# Substitutions in a minibinder against GDP-mannose pyrophosphatase

The target was GDP-mannose pyrophosphatase from Alphaproteobacteria.

Target sequence: MRGKITRQATRIAYKNNWMTVHEDDVTFPNGHQSIFGVVEKPDFVAVIPVDAEGRIHLVSQYRYAVSTRTWEIPQGAWPNRPDAPPEEVARGELREETGFRAASMELLGRMYQAPGLSTQSCHLYLATGLTAGETEREVTESDMECAGFTLAQLRGMIAAGEIMDGTSMAAFGMLALQGRLDSLG

Starting binder sequence: SNYTKSQFVMINKMARKASQIYFDFDLTAEQGRELLKAEGQKYAQDEDDEALIQEEANNFTRSQ

Backbone model:
Amino acid sequence: MRGKITRQATRIAYKNNWMTVHEDDVTFPNGHQSIFGVVEKPDFVAVIPVDAEGRIHLVSQYRYAVSTRTWEIPQGAWPNRPDAPPEEVARGELREETGFRAASMELLGRMYQAPGLSTQSCHLYLATGLTAGETEREVTESDMECAGFTLAQLRGMIAAGEIMDGTSMAAFGMLALQGRLDSLG
Amino acid sequence: SNYTKSQFVMINKMARKASQIYFDFDLTAEQGRELLKAEGQKYAQDEDDEALIQEEANNFTRSQ
Repeated sequence: MRGKITRQATRIAYKNNWMTVHEDDVTFPNGHQSIFGVVEKPDFVAVIPVDAEGRIHLVSQYRYAVSTRTWEIPQGAWPNRPDAPPEEVARGELREETGFRAASMELLGRMYQAPGLSTQSCHLYLATGLTAGETEREVTESDMECAGFTLAQLRGMIAAGEIMDGTSMAAFGMLALQGRLDSLG
Repeated sequence: SNYTKSQFVMINKMARKASQIYFDFDLTAEQGRELLKAEGQKYAQDEDDEALIQEEANNFTRSQ
């Protein structure tokens, strides 16, 4: 197995209600010893909601860690329901943030968010057959906005640096890789 | 669930590259597919990975 690194010891460096950071002593395959800091967080879901006109619906959200508001696909986790099937979480996050219910919720794939530092992965879904309804936003989401964008609008937004969310860019890339981005709707 | 861990990493890298390629107006779709194959190859460990690279990259399309 190429590149395997062996954990020799681990310790919790920090823990709160949302994450655990541990520091591991490791040995590389060549015998070199070092450390890794690893952030453990619950896995999350992300949803690409596509309406009948082919528009992709994004939410606008302030991201505290980088002090930036950016447009993103709906995404989140249910840490109080760790055993919930990812599709159920995806339908819930879509409804909570946008009000949409979807006739189809298709798993596109799974991806690591930031494998250089975190255990977290994301299940990515394509949602179609959208029906509008009431949102169920958390208190911390009270200024969240939702809007639908054509692919041409998204191209302009990306060129202007208005979409900075890695998960969203990877989601668009997954559809493009599958040959499906042009044919949405 | 069908991907090995190495294939999971490879597909993630290819998907992120595909996003850059798709929105780069200076690239043709053919150039994009070649760049995707090159990206996947950086992570391929066996012939199954290489076959997956070809399948995934050849699905890539972009119309103007």

All structures and binding outcomes described here were computed rather than measured.

## 1. Phe8→Trp and Ala18→Glu

In the binder's first helix, Phe8 lay against target Arg110, Met111 and Tyr112, and Ala18 against target Gly173 and Leu177. Introducing Phe8→Trp and Ala18→Glu brought a decline in predicted binding. The mutant could not be placed reliably. A charge beside nonpolar target Leu177 was a plausible cause, although the substitutions were not separated.

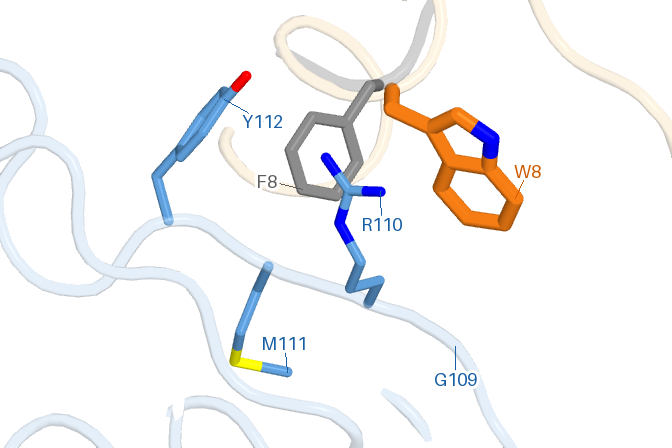
Phe8→Trp overlaid on the earlier pose, with the old side chain gray, the new one orange, and target Arg110, Met111 and Tyr112 blue. In every panel, a dashed line is a polar contact in that particular model; the discussion ignores those that don't recur across predictions.

## 2. Phe8→Tyr and Arg16→Leu

This mutant paired Phe8→Tyr with Arg16→Leu, replacing a first-helix arginine that touched target Ala170 and hydrogen-bonded to the backbone of target Tyr112. With both present, the binder's modelled hold tightened, and the mutant became the incumbent. Tyr8 retained target Arg110 and Tyr112, while Leu16 met target Met169 and Ala170. Leucine may have suited that nonpolar patch, but neither substitution could be credited alone.

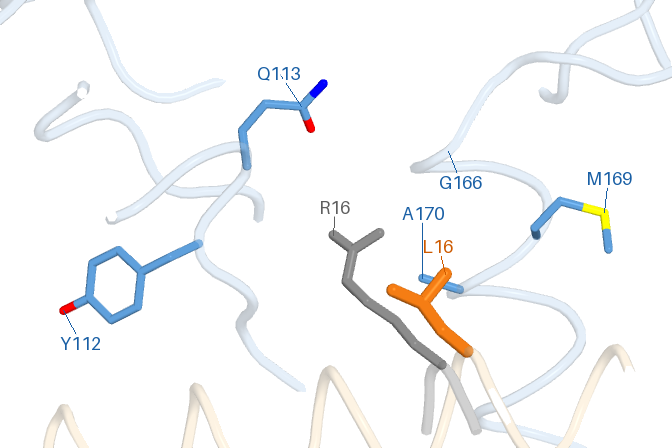
Arg16→Leu beside target Tyr112, Met169 and Ala170.

## 3. Ala15→Leu and Phe23→Trp

On the same binder helix, Ala15 touched target Gly173 and Met174, and Phe23 touched target Arg155, Ile158 and Phe172. Once Ala15→Leu and Phe23→Trp were made, the incumbent was predicted to be by far the better binder. No dependable complex emerged; either enlargement might have overfilled its site.

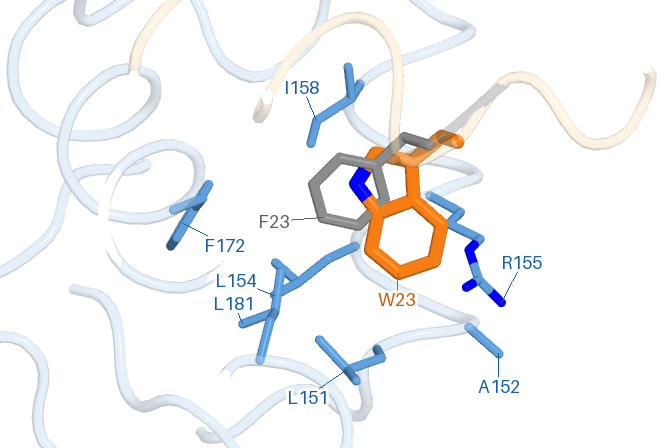
Phe23→Trp overlaid on the earlier pose, near target Arg155, Ile158 and Phe172.

## 4. Ala18→Met and Ser19→Tyr

Binder Ala18 faced target Gly173 and Leu177, while its neighbour Ser19 rested on target Met169 and hydrogen-bonded to its backbone. In the case of Ala18→Met with Ser19→Tyr, predicted binding became far worse. The binding geometry was uncertain, but this stretch of helix probably lay too close to the target for one or both larger side chains.

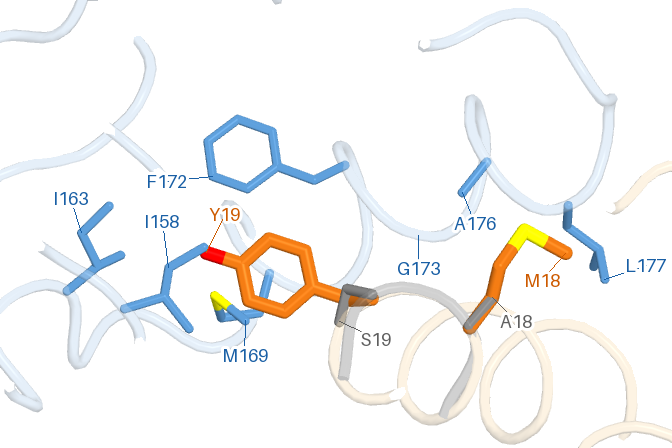
Ala18→Met and Ser19→Tyr overlaid on the earlier pose, near target Met169, Gly173 and Leu177.

## 5. Ala15→Thr

Binder Ala15, against target Gly173 and Met174, was next changed alone. Introducing Ala15→Thr produced a steep decline in computed binding and left the binder without a trustworthy placement. Threonine branches close to the backbone and adds a hydroxyl, both presumably awkward in a tight, nonpolar site.

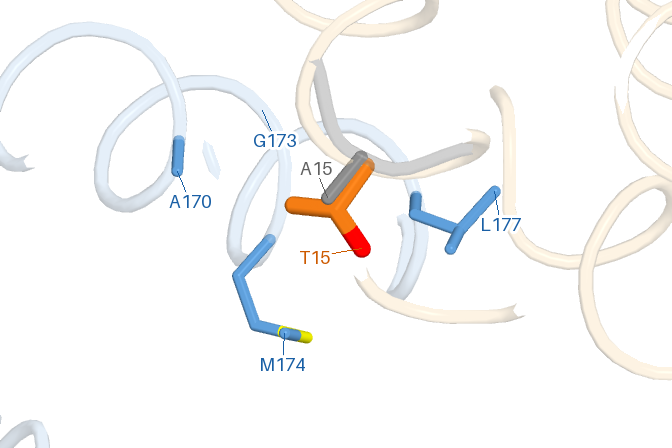
Ala15→Thr overlaid on the earlier pose, near target Ala170, Gly173 and Met174.

## 6. Asn12→Arg and Ala57→Gln

Asn12, in the binder's first helix, contacted target Met111 and hydrogen-bonded to the backbone of target Tyr112; Ala57, in its third, grazed target Leu177. With Asn12→Arg and Ala57→Gln present, the predicted hold loosened. New contacts could not be assigned with confidence. Arginine may have been too long for the site, though glutamine could also have contributed.

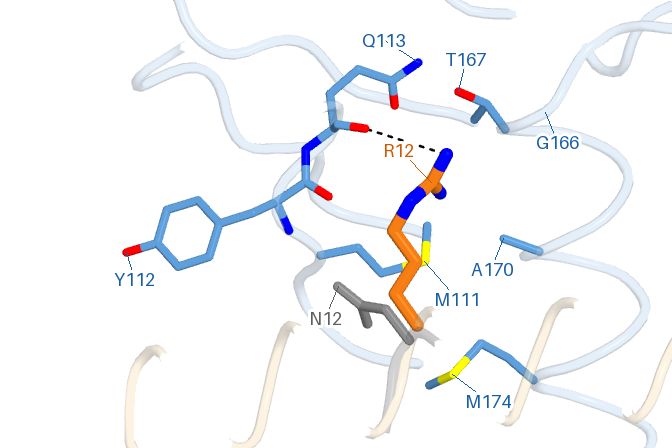
Asn12→Arg among target Met111, Tyr112, Ala170 and Met174.

## 7. Lys5→Leu

Early in the binder's first helix, Lys5 leaned on target Tyr112. After Lys5→Leu, the incumbent remained the better predicted binder. Leu5 touched the same tyrosine, so the contacts did not explain the decline.

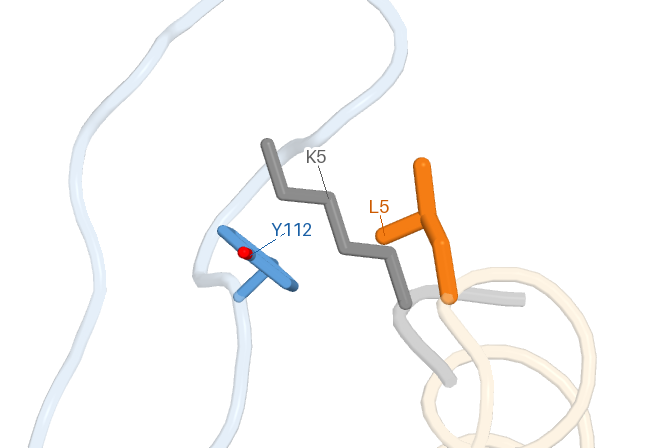
Lys5→Leu beside target Tyr112.

## 8. Lys5→Asp and Ser19→Ala

Binder Lys5, on target Tyr112, was changed together with Ser19, the hydrogen-bond partner of target Met169. For Lys5→Asp with Ser19→Ala, predicted binding stayed about where it was, and neither was retained. Asp5 both touched and hydrogen-bonded to target Tyr112, while Ala19 met target Met169 without the serine's bond. That bond may have been dispensable, or the two effects may have cancelled.

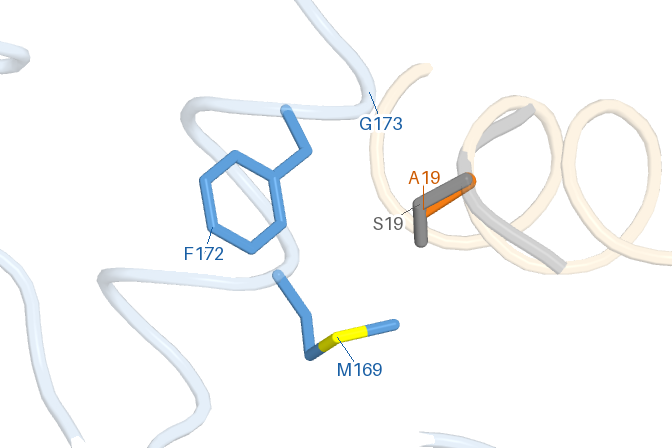
Ser19→Ala near target Met169, Phe172 and Gly173.

## 9. Ser19→Gly and Arg62→Lys

Binder Ser19 still bonded to target Met169, and Arg62, in the binder's terminal loop, brushed target Asp182. Introducing Ser19→Gly and Arg62→Lys gave an improvement in predicted binding, and both were carried forward. Gly19 only skimmed target Gly173, which binder Ala18 no longer pressed against, and Lys62 remained marginal to target Asp182. Removing the serine side chain may have eased crowding, but the contacts offered no clear explanation and neither substitution was isolated.

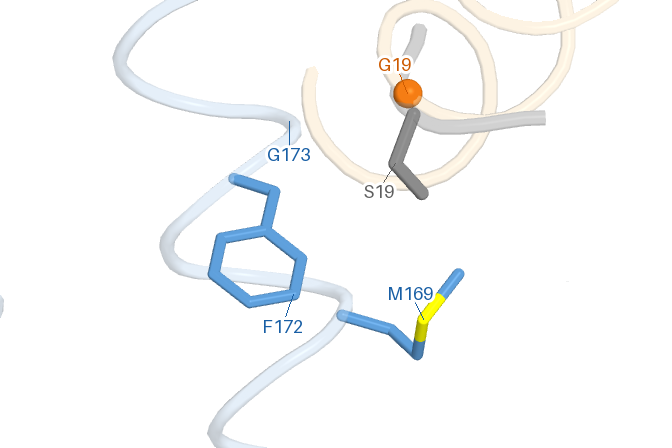
Ser19→Gly near target Met169, Phe172 and Gly173.

## 10. Met14→Leu

Met14, in the binder's first helix, rested against target Leu177. With Met14→Leu present, the modelled hold loosened. Leu14 kept the same partner, suggesting that a branched side chain fitted less comfortably than flexible methionine.

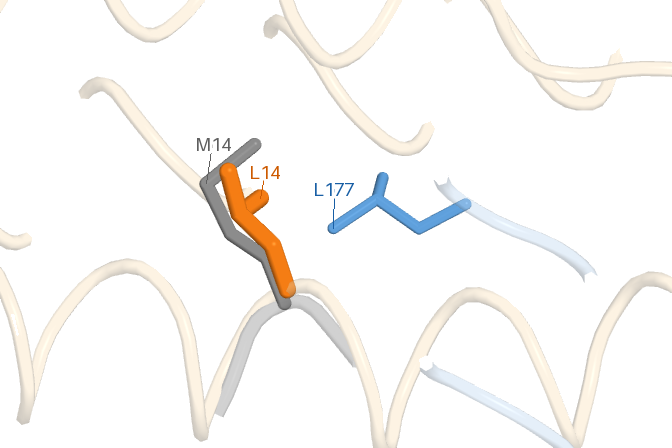
Met14→Leu beside target Leu177.

## 11. Met14→Phe

The same binder methionine, on target Leu177, was then exchanged for an aromatic residue. Once Met14→Phe was made, the incumbent was predicted to bind far better than the mutant. Phe14 still reached target Leu177. Binder Tyr8, Ala15 and Ala18 gained contact with target Tyr112, Ala170 and Gly173, respectively, while binder Leu16 lost target Ala170. The rigid ring perhaps shifted the helix unfavourably, despite the added contacts.

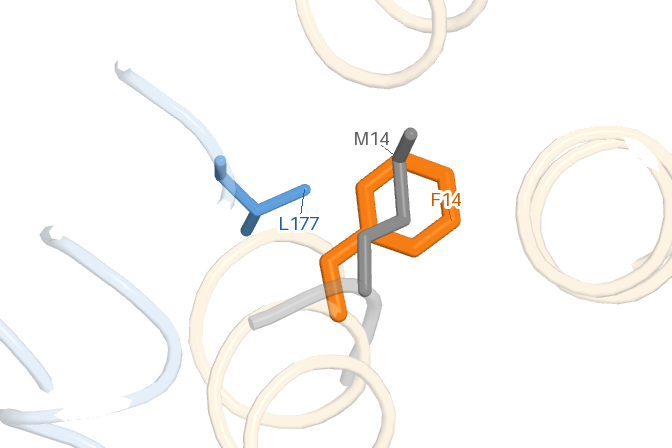
Met14→Phe beside target Leu177.

## 12. Asn12→Ser

In the incumbent, binder Asn12 touched target Met111 but no longer bonded to target Tyr112. In the case of Asn12→Ser, predicted binding became far better, making this mutant the incumbent. Ser12 kept target Met111 and hydrogen-bonded to the backbone of target Tyr112. Binder Tyr8, Val9 and Ala15 gained packing against target Tyr112, Pro115 and Ala170, respectively, whereas binder Met14 lost target Leu177 and binder Leu16 lost target Ala170. The shorter polar side chain probably let the helix settle against the target's loop while satisfying its backbone.

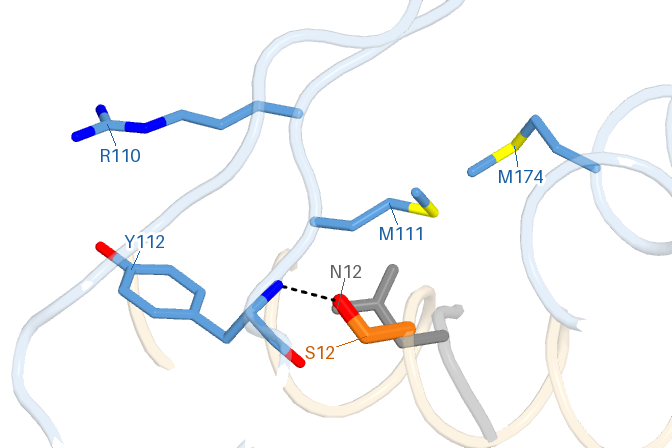
Asn12→Ser among target Arg110, Met111, Tyr112 and Met174.

## 13. Glu56→Leu

Glu56, in the binder's third helix, made only glancing contact with target Leu177. After Glu56→Leu, the incumbent was outperformed in predicted binding and replaced. Leu56 was similarly peripheral, and backbone hydrogen bonds from binder Phe23 to target Arg155 and from binder Phe60 to target Leu177 disappeared. The contacts thus did not explain the gain, though removing a charge near a hydrophobic surface may have helped.

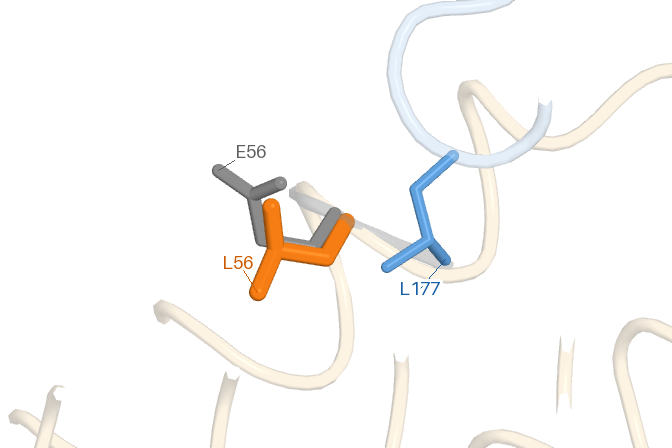
Glu56→Leu beside target Leu177.

## 14. Tyr8→Trp

Binder Tyr8 lay across target Arg110 and Tyr112. With Tyr8→Trp present, the predicted hold was essentially unchanged, and tyrosine was kept. Trp8 preserved those contacts and reached target Gly109, while binder Lys5 regained target Tyr112. The site apparently accepted a larger ring without rewarding it.

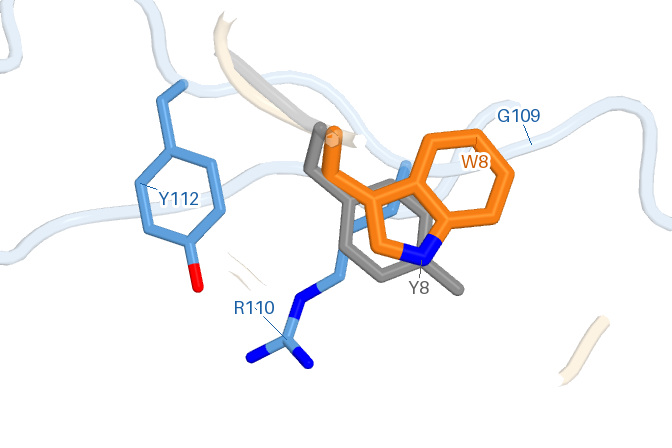
Tyr8→Trp against target Gly109, Arg110 and Tyr112.

## 15. Val9→Tyr

Val9, in the binder's first helix, touched target Tyr112 and Pro115. Once Val9→Tyr was made, the incumbent was the better binder in the prediction. Tyr9 kept only target Pro115, and binder Lys62 came near the similarly charged target Arg155. Compact valine probably fitted the target's loop better.

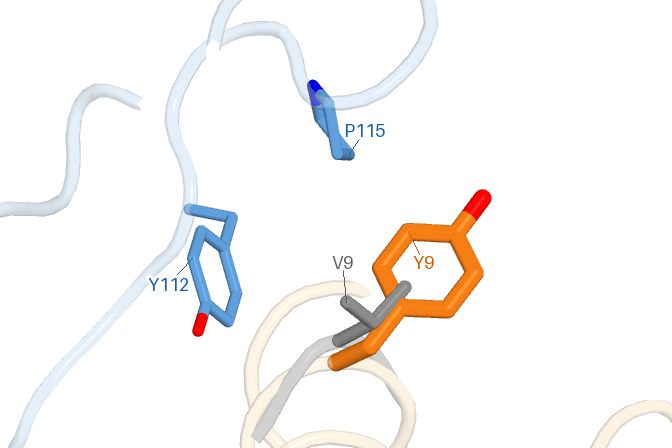
Val9→Tyr beside target Tyr112 and Pro115.

## 16. Ala15→Val and Ala44→Glu

Binder Ala15 sat against target Ala170 and Met174, while Ala44, in a binder loop, had no consistent target partner. For Ala15→Val with Ala44→Glu, predicted binding became far worse. Val15 added target Gly173, Glu44 formed a backbone hydrogen bond with target Arg2, and binder Leu56 settled onto target Leu177. However, binder Ile11 lost target Met174, and binder Tyr22 lost its backbone hydrogen bond to target Arg155. Valine may have wedged the helices apart, consistent with the other enlargements of Ala15, although Glu44 could not be excluded.

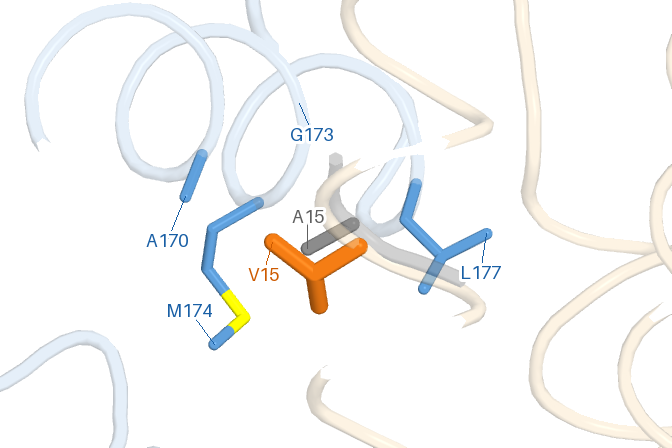
Ala15→Val among target Ala170, Gly173, Met174 and Leu177.

## The resulting design and the target's preferences

The best design overall was mutant 13, which carried Phe8→Tyr, Asn12→Ser, Arg16→Leu, Ser19→Gly, Glu56→Leu and Arg62→Lys. Its interface was modelled confidently, and it was predicted to bind far better than the start.

Final binder sequence: SNYTKSQYVMISKMALKAGQIYFDFDLTAEQGRELLKAEGQKYAQDEDDEALIQELANNFTKSQ

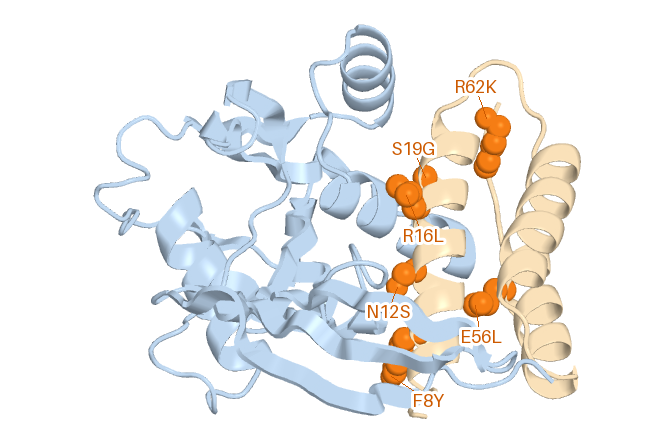
The final complex, with the target pale blue, the binder pale orange and side chains differing from the start as orange spheres.

The predictions favoured a binder helix with aromatic residues toward its ends and small ones along the middle of its binding face. At one end, an aromatic ring at position 8 and compact Val9 covered target Arg110, Tyr112 and Pro115. At the other, binder Tyr22 hydrogen-bonded to target Asp182, and binder Phe23 lay among target Leu154, Arg155, Ile158, Met169 and Phe172. Between them, the clearest preferences were for a short hydrogen-bonding serine at 12 and alanine at 15, with flexible methionine preferred at 14. Binder Leu16 and Gly19 were supported only by paired substitutions.

Around this core, binder Ile11 covered target Met174, nonpolar binder Leu36, Leu56 and Phe60 bordered target Leu177, and the binder's tail hydrogen-bonded to target Ala176, Gly179 and Asp182. The predictions argued against enlarging binder Ala15 and against leucine at 5, tyrosine at 9, and leucine or phenylalanine at 14. Less certainly, since each came with another substitution, they disfavoured arginine at 12, charge or bulk at 18, tyrosine at 19 and tryptophan at 23.